Engineer: The target is a DUF1566 domain-containing protein from Pseudomonadota.
Target sequence: MLPATSLRVPRLLLWSLLAGAPLHAQTATGAATPQLQLSADGSEVHDLRARLAWPRCLQGMQWRQQRCEGTPQRLSYREAQKLAQSLQQADGLRWRLPRAKELQRLRQQAAPGDEATLLPGVPGDWHWTGTAAVNAAAVNPYSYDQTGPARNRLAAQQAWAVDWATGRADGETGRANLLLVRLVRPLPAP
Starting binder sequence: DDDDDDDDDLVILPALADYIDDARRNGASPGKIARIRKFLERMLRKNPNPEMQERIRELLRALD

The two are predicted to dock like this:
Amino acid sequence: MLPATSLRVPRLLLWSLLAGAPLHAQTATGAATPQLQLSADGSEVHDLRARLAWPRCLQGMQWRQQRCEGTPQRLSYREAQKLAQSLQQADGLRWRLPRAKELQRLRQQAAPGDEATLLPGVPGDWHWTGTAAVNAAAVNPYSYDQTGPARNRLAAQQAWAVDWATGRADGETGRANLLLVRLVRPLPAP
Amino acid sequence: DDDDDDDDDLVILPALADYIDDARRNGASPGKIARIRKFLERMLRKNPNPEMQERIRELLRALD
Repeated sequence: MLPATSLRVPRLLLWSLLAGAPLHAQTATGAATPQLQLSADGSEVHDLRARLAWPRCLQGMQWRQQRCEGTPQRLSYREAQKLAQSLQQADGLRWRLPRAKELQRLRQQAAPGDEATLLPGVPGDWHWTGTAAVNAAAVNPYSYDQTGPARNRLAAQQAWAVDWATGRADGETGRANLLLVRLVRPLPAP
Repeated sequence: DDDDDDDDDLVILPALADYIDDARRNGASPGKIARIRKFLERMLRKNPNPEMQERIRELLRALD
């Protein structure tokens, strides 16, 4: 049904009526879980179990004054890959598009309703991933478009994306679509 | 055909510049700053677009 969480703004008023019950306010930050730590300047979320560092702001925004400023830049798949490559060249860190499962894990770990606190400014929309599309031409020569080159051409035009609103992954997203980008890099071993 | 991919540099420049500015402002090490400067200098040399060149020069000045 409709998300009761949007209608639960009055619930914040109800909680204030409980007067001095800070138990609920202390759980409002997805930023302070044992698995997810903030970098020293607060600009990154570090997943200590997966050994990944995530920017808190989508690409195209800037971390300023403890928030994400600007508008996220939507990019095609090729442009998103180019950005990752350019960041690698610029700072020497191994930036890449996340795998679909890595984005899904991040979304799950950013407690529902607290995403604006942990990952500010994230629209509920599709994000690119670096998960490779399966080459269906190699496994089914009798597909709708029977030749392998035609099937390879279709697969080369698609990539996996994750819908942040639902957590669904889709492997048939056309690469020319302009989607949100959150790059990721490995954390060094402790 | 390969020159068509150079338009990607123009499209990604805002996100790239924002990232570099954030790295600078967050106290990047002298080695990281030197690496970023070297990258920007390469980008400046290869890109003929005057608007991009000016934006890259602004980023270089901010590193000083």
The structures and the binding outcomes discussed here all come from computation; none has been checked in a laboratory. The first substitution is p.Asp18Val, in the binder's helix 1, where Asp18 hydrogen-bonds to the target's Gln62. What happens?

Analyst: The design scores above the start and becomes the working design. Val18 gives up the hydrogen bond but still touches Gln62, and it adds contacts with Gly60 and Met61 in the neighbouring target loop. Elsewhere, binder Asn26 loses its hydrogen bond to target Asp41. A likely reason for the gain is that a nonpolar side chain suits Met61 better than a charged one does.

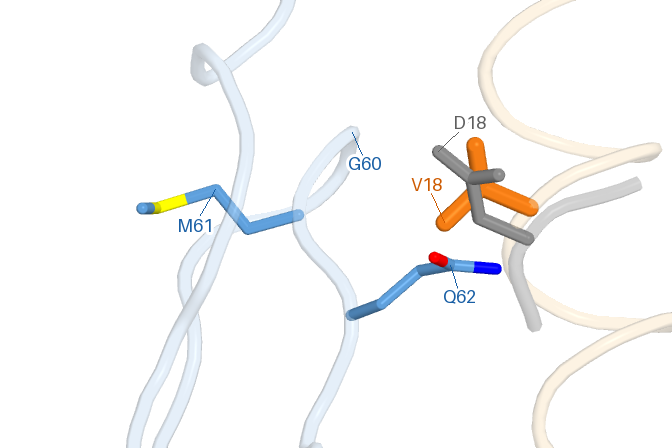
Close-up of p.Asp18Val with target residues Gly60, Met61 and Gln62; the old side chain is gray, the new one orange and the target's residues blue. In every panel, a dashed line is a polar contact in that particular model; some don't hold up in repeat predictions, and the text doesn't count them.

Engineer: Next is p.Arg35Tyr, in the binder's helix 2. Arg35 lies against Ala90, Asp91 and Gly92, where a target helix runs into a loop. How does an aromatic ring do in its place?

Analyst: It scores far below the working design, which stays unchanged. Arg35 had contact with all three target residues, whereas Tyr35 has no reliably predicted position, so its new contacts can't be read. One inference is that losing a positive charge next to the negative Asp91 hurts.

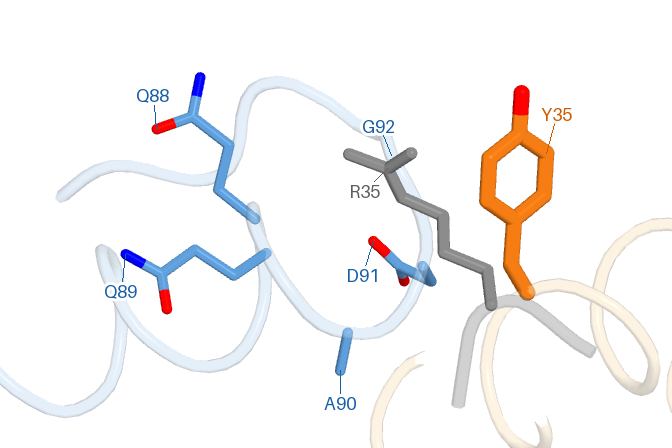
Close-up of p.Arg35Tyr with target residues Gln89, Ala90, Asp91 and Gly92.

Engineer: Now helix 1 again, with p.Ala15Tyr. Ala15 touches the target's Gln73 and Leu83, and its backbone hydrogen-bonds to Gln73. Does a much larger side chain work there?

Analyst: This design scores below the working design and is not kept. The model doesn't settle on a placement for Tyr15, so neither the old contacts nor any new ones can be counted on. The probable problem is size: alanine is small, and a tyrosine needs far more room between Gln73 and Leu83.

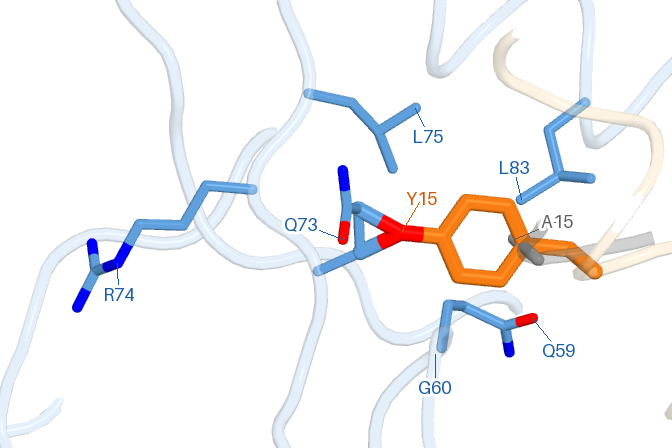
Close-up of p.Ala15Tyr with target residues Gly60, Gln73, Leu75 and Leu83.

Engineer: What about p.Phe39Tyr in helix 2? Phe39 sits on the target helix at Ser86, Gln89 and Ala90, and the substitution only adds a hydroxyl.

Analyst: It scores below the working design, so Phe39 stays. Locally the change looks harmless: Tyr39 keeps all three contacts and gains a hydrogen bond to Ser86. The losses are in helix 1, where Ala15's backbone no longer hydrogen-bonds to Gln73 and Leu16 no longer touches Ser86. The contacts at position 39 itself don't explain the lower score.

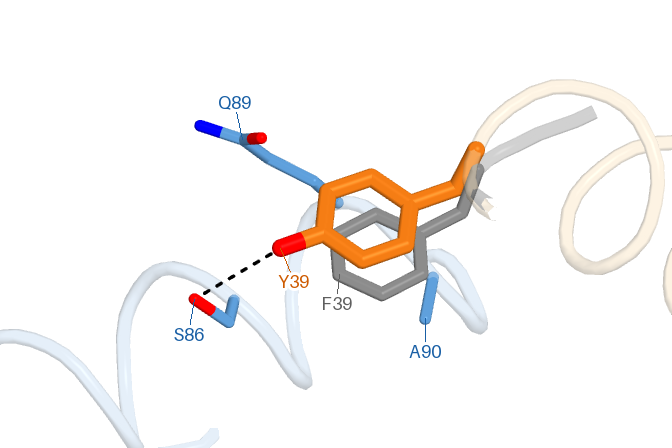
Close-up of p.Phe39Tyr with target residues Ser86, Gln89 and Ala90.

Engineer: The next substitution, p.Asp4Asn, is near the start of helix 1. Asp4 touches the target's Arg78, and asparagine is nearly the same size but uncharged.

Analyst: The design scores level with the working design, which is left as it was. Asn4 keeps only a faint contact with Arg78. In helix 2, Lys32 loses its contact with Asp91, and Ile36 loses both its contact and its backbone hydrogen bond with Ala90. Perhaps the charge at position 4 matters little because Asp5 and Asp8 also put negative charge near this end of the target helix.

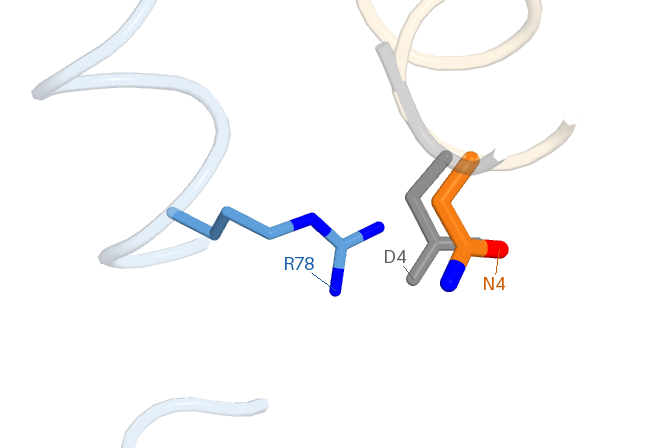
Close-up of p.Asp4Asn with target residue Arg78.

Engineer: The same exchange can be made further along helix 1, as p.Asp9Asn. Asp9 forms a salt bridge with the target's Lys82. Does the charge count here?

Analyst: This one scores below the working design, and Asp9 is retained. Asn9 has no lasting contact with the target, so the salt bridge is gone. Ile12 also loses its contacts with Glu79 and Leu83, although Val11 gains one with Leu75 and Asn26 regains its hydrogen bond to Asp41. The simplest inference is that Lys82 calls for a negative partner, which a neutral asparagine can't be.

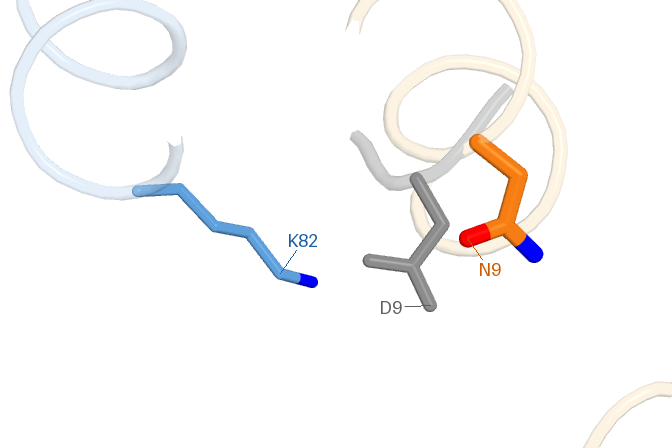
Close-up of p.Asp9Asn with target residue Lys82.

Engineer: Then p.Ile12Trp, also in helix 1. Ile12 is surrounded by the target's Leu75, Glu79, Lys82 and Leu83. Is there space for an indole?

Analyst: The tryptophan design scores below the working design and is set aside. Ile12 made contact with all four residues, while Trp12 isn't placed with any confidence. Its bulk is the likely difficulty, since both side chains are largely nonpolar and differ mainly in size and shape.

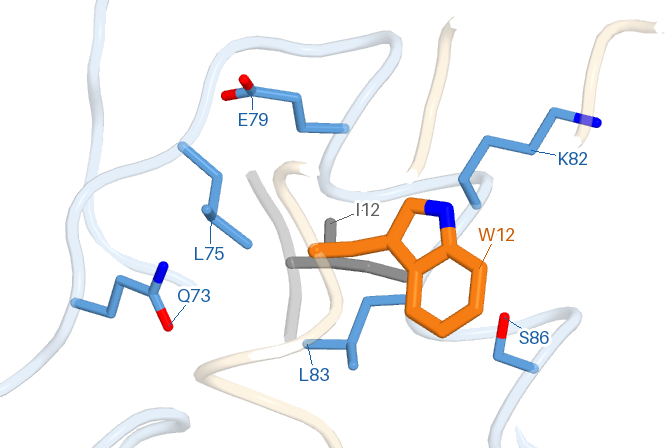
Close-up of p.Ile12Trp with target residues Leu75, Glu79, Lys82 and Leu83.

Engineer: At position 22 of helix 1, Asp22 touches Gln62 and its side chain hydrogen-bonds to the backbone of Trp63, both on a target strand. What does p.Asp22Glu do, with the same charge on a longer side chain?

Analyst: It scores below the working design, so Asp22 remains. Glu22 only grazes Trp63 and has lost both the hydrogen bond and the contact with Gln62. Further along the helix, Asp9's salt bridge with Lys82 and Ala15's backbone hydrogen bond to Gln73 disappear too. Those losses fit the lower score, and charge can't be what separates the two, because it is the same in both.

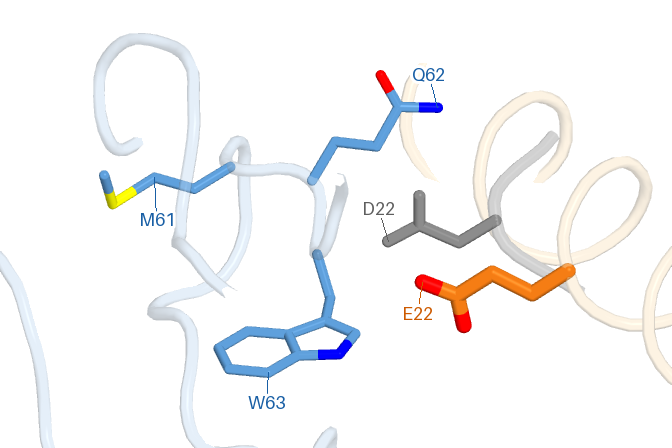
Close-up of p.Asp22Glu with target residues Gln62 and Trp63.

Engineer: Back to position 15, this time going smaller, with p.Ala15Gly.

Analyst: The glycine design scores far below the working design, and Ala15 stays. Gly15 has no dependable predicted placement, so the contacts with Gln73 and Leu83 can't be assumed to survive. Glycine removes the methyl group and loosens a helix, and either effect could contribute.

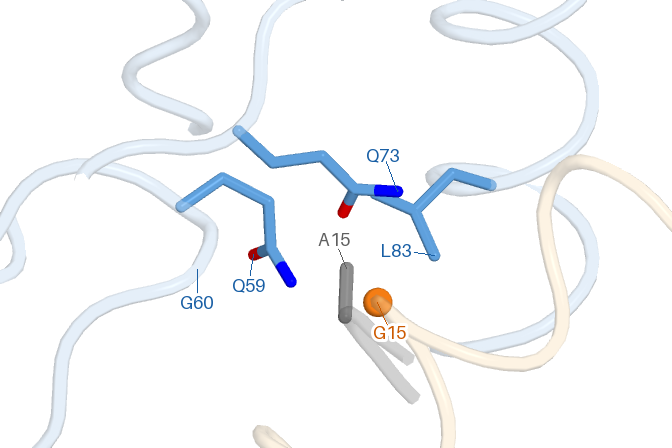
Close-up of p.Ala15Gly with target residues Gly60, Gln73 and Leu83.

Engineer: And position 22 once more, with p.Asp22Asn, which holds the size and removes the charge?

Analyst: It scores above the working design and replaces it, so Asn22 is carried forward. The listed contacts are the same as before: Asn22 touches Gln62, and its side chain hydrogen-bonds to the backbone of Trp63. With the contacts unchanged, the inference rests on charge: a neutral amide seems to suit this polar, uncharged spot better than a carboxylate.

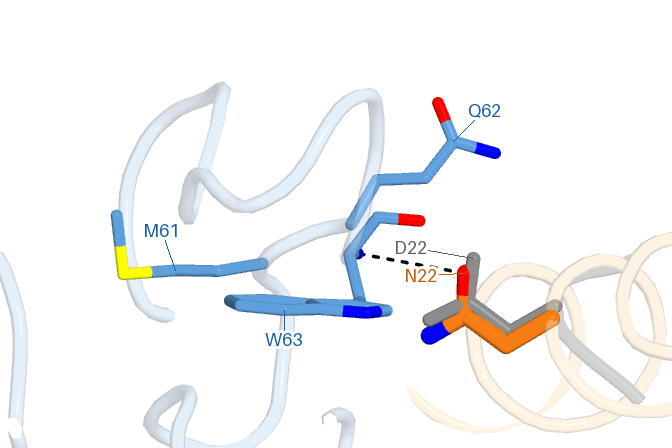
Close-up of p.Asp22Asn with target residues Met61, Gln62 and Trp63.

Engineer: Three substitutions now come together in helix 1: p.Pro14Tyr, p.Ala15His and p.Val18His. Pro14 touches Gln73, Ala15 has its contacts with Gln73 and Leu83, and Val18 covers Gly60, Met61 and Gln62.

Analyst: The combination scores far below the working design, and none of the three is kept. Tyr14 and His15 both gain hydrogen bonds to the backbone of Gly60, and His15 adds one to Gln73. Against that, His18 touches only Gln62, Val11 loses its backbone hydrogen bond to Gln73, and Ile12 loses Leu75 and Glu79. A plausible reading is that the added polar bonds don't make up for the disturbed nonpolar contacts, but the design can't show which substitution does the harm.

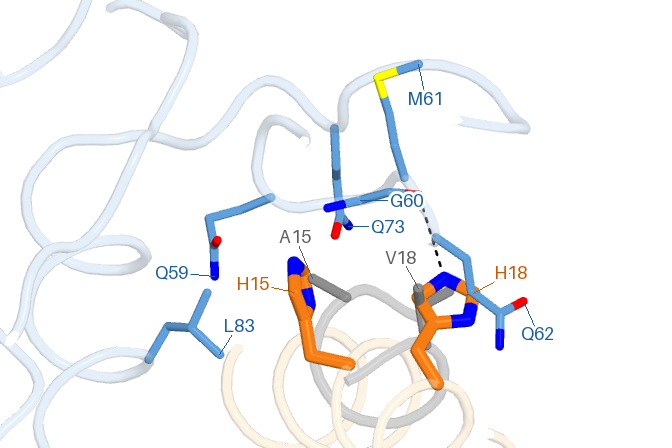
Close-up of p.Ala15His and p.Val18His with target residues Gly60, Met61, Gln62, Gln73 and Leu83.

Engineer: With Asn22 now in the working design, what does p.Ala15Gly do in this new setting?

Analyst: It scores far below the working design, so Ala15 holds its place again. This time Gly15 can be placed, but it has only marginal contact with Gln59, Gln73 and Leu83, and its backbone hydrogen bond to Gln73 is missing. Ile12 loses Leu75 and Glu79, and Tyr19 loses Trp95. The earlier inference still fits: position 15 appears to need alanine's methyl group, its helix-favouring backbone, or both.

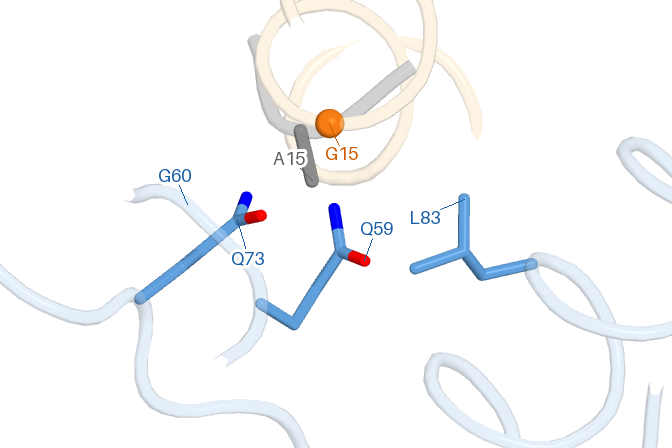
Close-up of p.Ala15Gly with target residues Gln59, Gln73 and Leu83.

Engineer: Next is p.Tyr19Phe in helix 1. Tyr19 lies against Leu87, Asp91 and Trp95, and also hydrogen-bonds to Asp91. The substitution takes away the hydroxyl.

Analyst: The design scores above the working design and takes over from it, with Phe19 carried forward. The hydrogen bond to Asp91 is lost, yet Phe19 keeps its contacts with all three target residues. This suggests that the aromatic ring, next to nonpolar Leu87 and aromatic Trp95, matters more here than the hydroxyl.

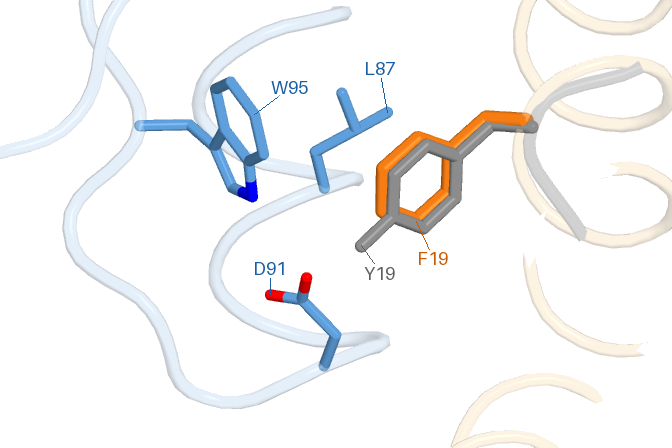
Close-up of p.Tyr19Phe with target residues Leu87, Asp91 and Trp95.

Engineer: Position 12 comes up again with p.Ile12Val, a slightly smaller side chain of the same nonpolar kind.

Analyst: It scores below the working design, and Ile12 stays. Val12 reaches the same four residues, Leu75, Glu79, Lys82 and Leu83, and Asp5 even gains a salt bridge with Arg78. The list of contacts therefore doesn't account for the drop. Valine is one carbon smaller, so it may simply fill the site less well.

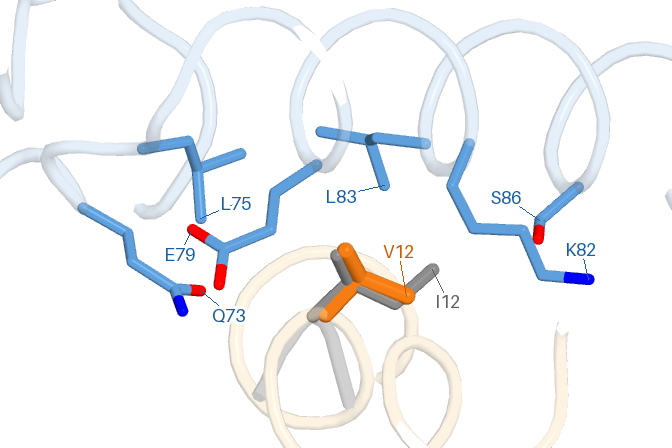
Close-up of p.Ile12Val with target residues Leu75, Glu79, Lys82 and Leu83.

Engineer: Now p.Arg25Glu, towards the end of helix 1. Arg25 is close to the target's Arg64, which has the same charge. Does reversing the binder's charge help?

Analyst: No, it scores far below the working design, and Arg25 is retained. Glu25 forms no lasting contact with the target, so the expected attraction to Arg64 never appears. Contacts elsewhere in helix 1 also go: Ile12 with Leu75, Pro14 with Gln73, and Ala15's backbone hydrogen bond to Gln73. Charge alone would suggest the opposite result, and the contacts don't show why arginine is preferred.

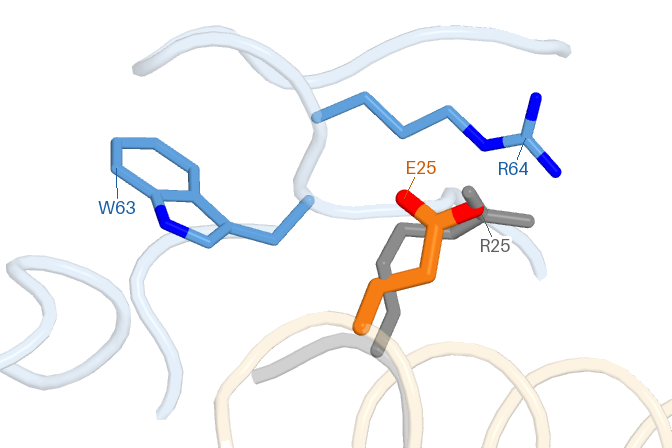
Close-up of p.Arg25Glu with target residues Trp63 and Arg64.

Engineer: Position 18 already carries valine. What does a larger nonpolar side chain do there, as p.Val18Phe?

Analyst: It scores far below the working design, so Val18 stays. Phe18 still touches Gln62 but trades Gly60 and Met61 for Pro55 and Cys57. Arg25 gains contact with Trp63, while Asp9 loses its salt bridge with Lys82 and Ile12 loses Leu75 and Glu79. Since both side chains are nonpolar, phenylalanine's size is the likely fault.

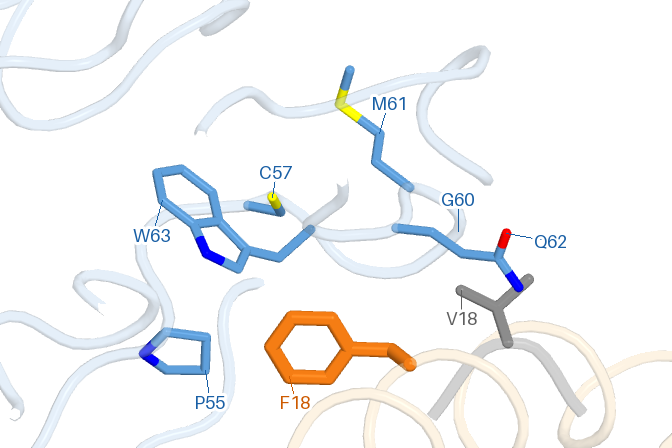
Close-up of p.Val18Phe with target residues Pro55, Cys57, Gly60, Met61 and Gln62.

Engineer: Another set of three: p.Val11Ala and p.Asn22Gln in helix 1, with p.Phe39His in helix 2. Val11 touches Glu79 and its backbone hydrogen-bonds to Gln73; Asn22 and Phe39 have the contacts already described.

Analyst: Together they score above the working design, and all three are carried forward. Ala11 keeps both of Val11's interactions. Gln22 still touches Gln62 and hydrogen-bonds to the backbone of Trp63, though a bond to the backbone of Met61 is lost. His39 keeps Ser86, Gln89 and Ala90, and adds hydrogen bonds to Ser86's side chain and backbone. Lys32 gains a salt bridge with Asp91, while Ile12 loses Leu75 and Leu16 loses Ser86. The new polar bonds may help, but the credit can't be divided among the three.

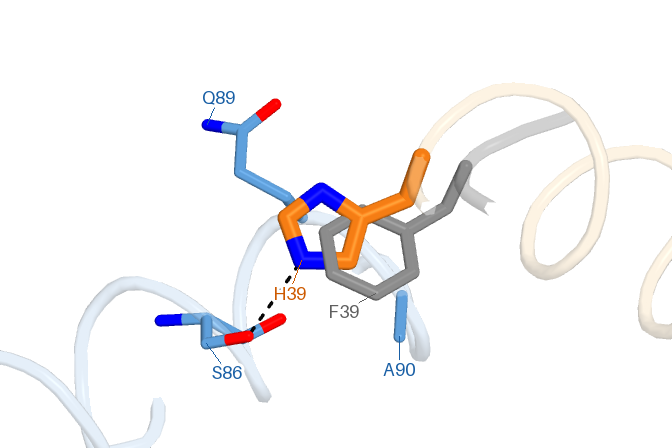
Close-up of p.Phe39His with target residues Ser86, Gln89 and Ala90.

Engineer: Which design finishes as the best, and what does it teach about this target?

Analyst: It is this last one, which scores far above the start and differs from it by Ala11, Val18, Phe19, Gln22 and His39.
Final binder sequence: DDDDDDDDDLAILPALAVFIDQARRNGASPGKIARIRKHLERMLRKNPNPEMQERIRELLRALD

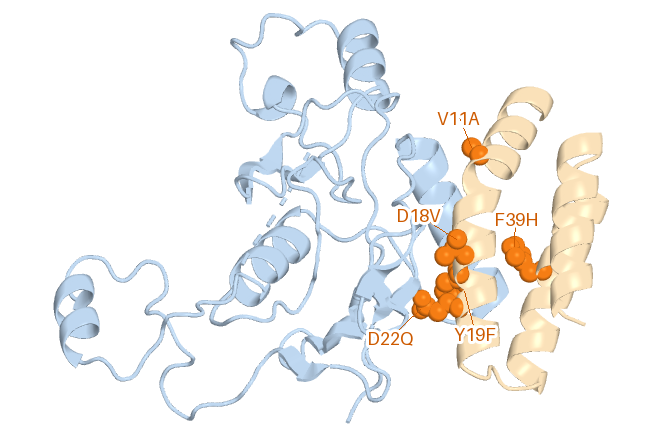
The whole final complex, with the target in pale blue, the binder in pale orange and the side chains that differ from the start as orange spheres.

Engineer: So what does this target want from a binder?

Analyst: The predictions favour a helix 1 that brings negative charge to the target's Arg78 and Lys82. Asp9 is the tested case, and losing its charge costs score; Asp4 can be neutral at no cost. Next come nonpolar side chains of closely limited size. Position 12 does best with isoleucine, as both valine and tryptophan score lower. Position 15 wants alanine: glycine fails twice, tyrosine also scores lower, and histidine appears only in a failed combination. Position 18 prefers valine to aspartate or phenylalanine, with histidine again untested on its own. Position 19 wants an aromatic ring facing Leu87 and Trp95, and does better without the hydroxyl.

At position 22, beside Gln62 and the backbone of Trp63, a neutral amide is favoured over an acid. Asparagine earns that on its own, glutamine only in company. Arg25 is best kept, although its contacts don't say why.

In helix 2, Arg35 belongs beside Asp91, and tyrosine is a poor replacement. Position 39 faces Ser86, Gln89 and Ala90. Histidine is promising there but unproven alone, and tyrosine scores below phenylalanine even with an added hydrogen bond. Alanine at position 11 carries the same doubt as histidine at 39.

What to avoid, by these predictions, is bulk at positions 12, 15 and 18, loss of the charge at Asp9, and judging a substitution by its count of hydrogen bonds alone.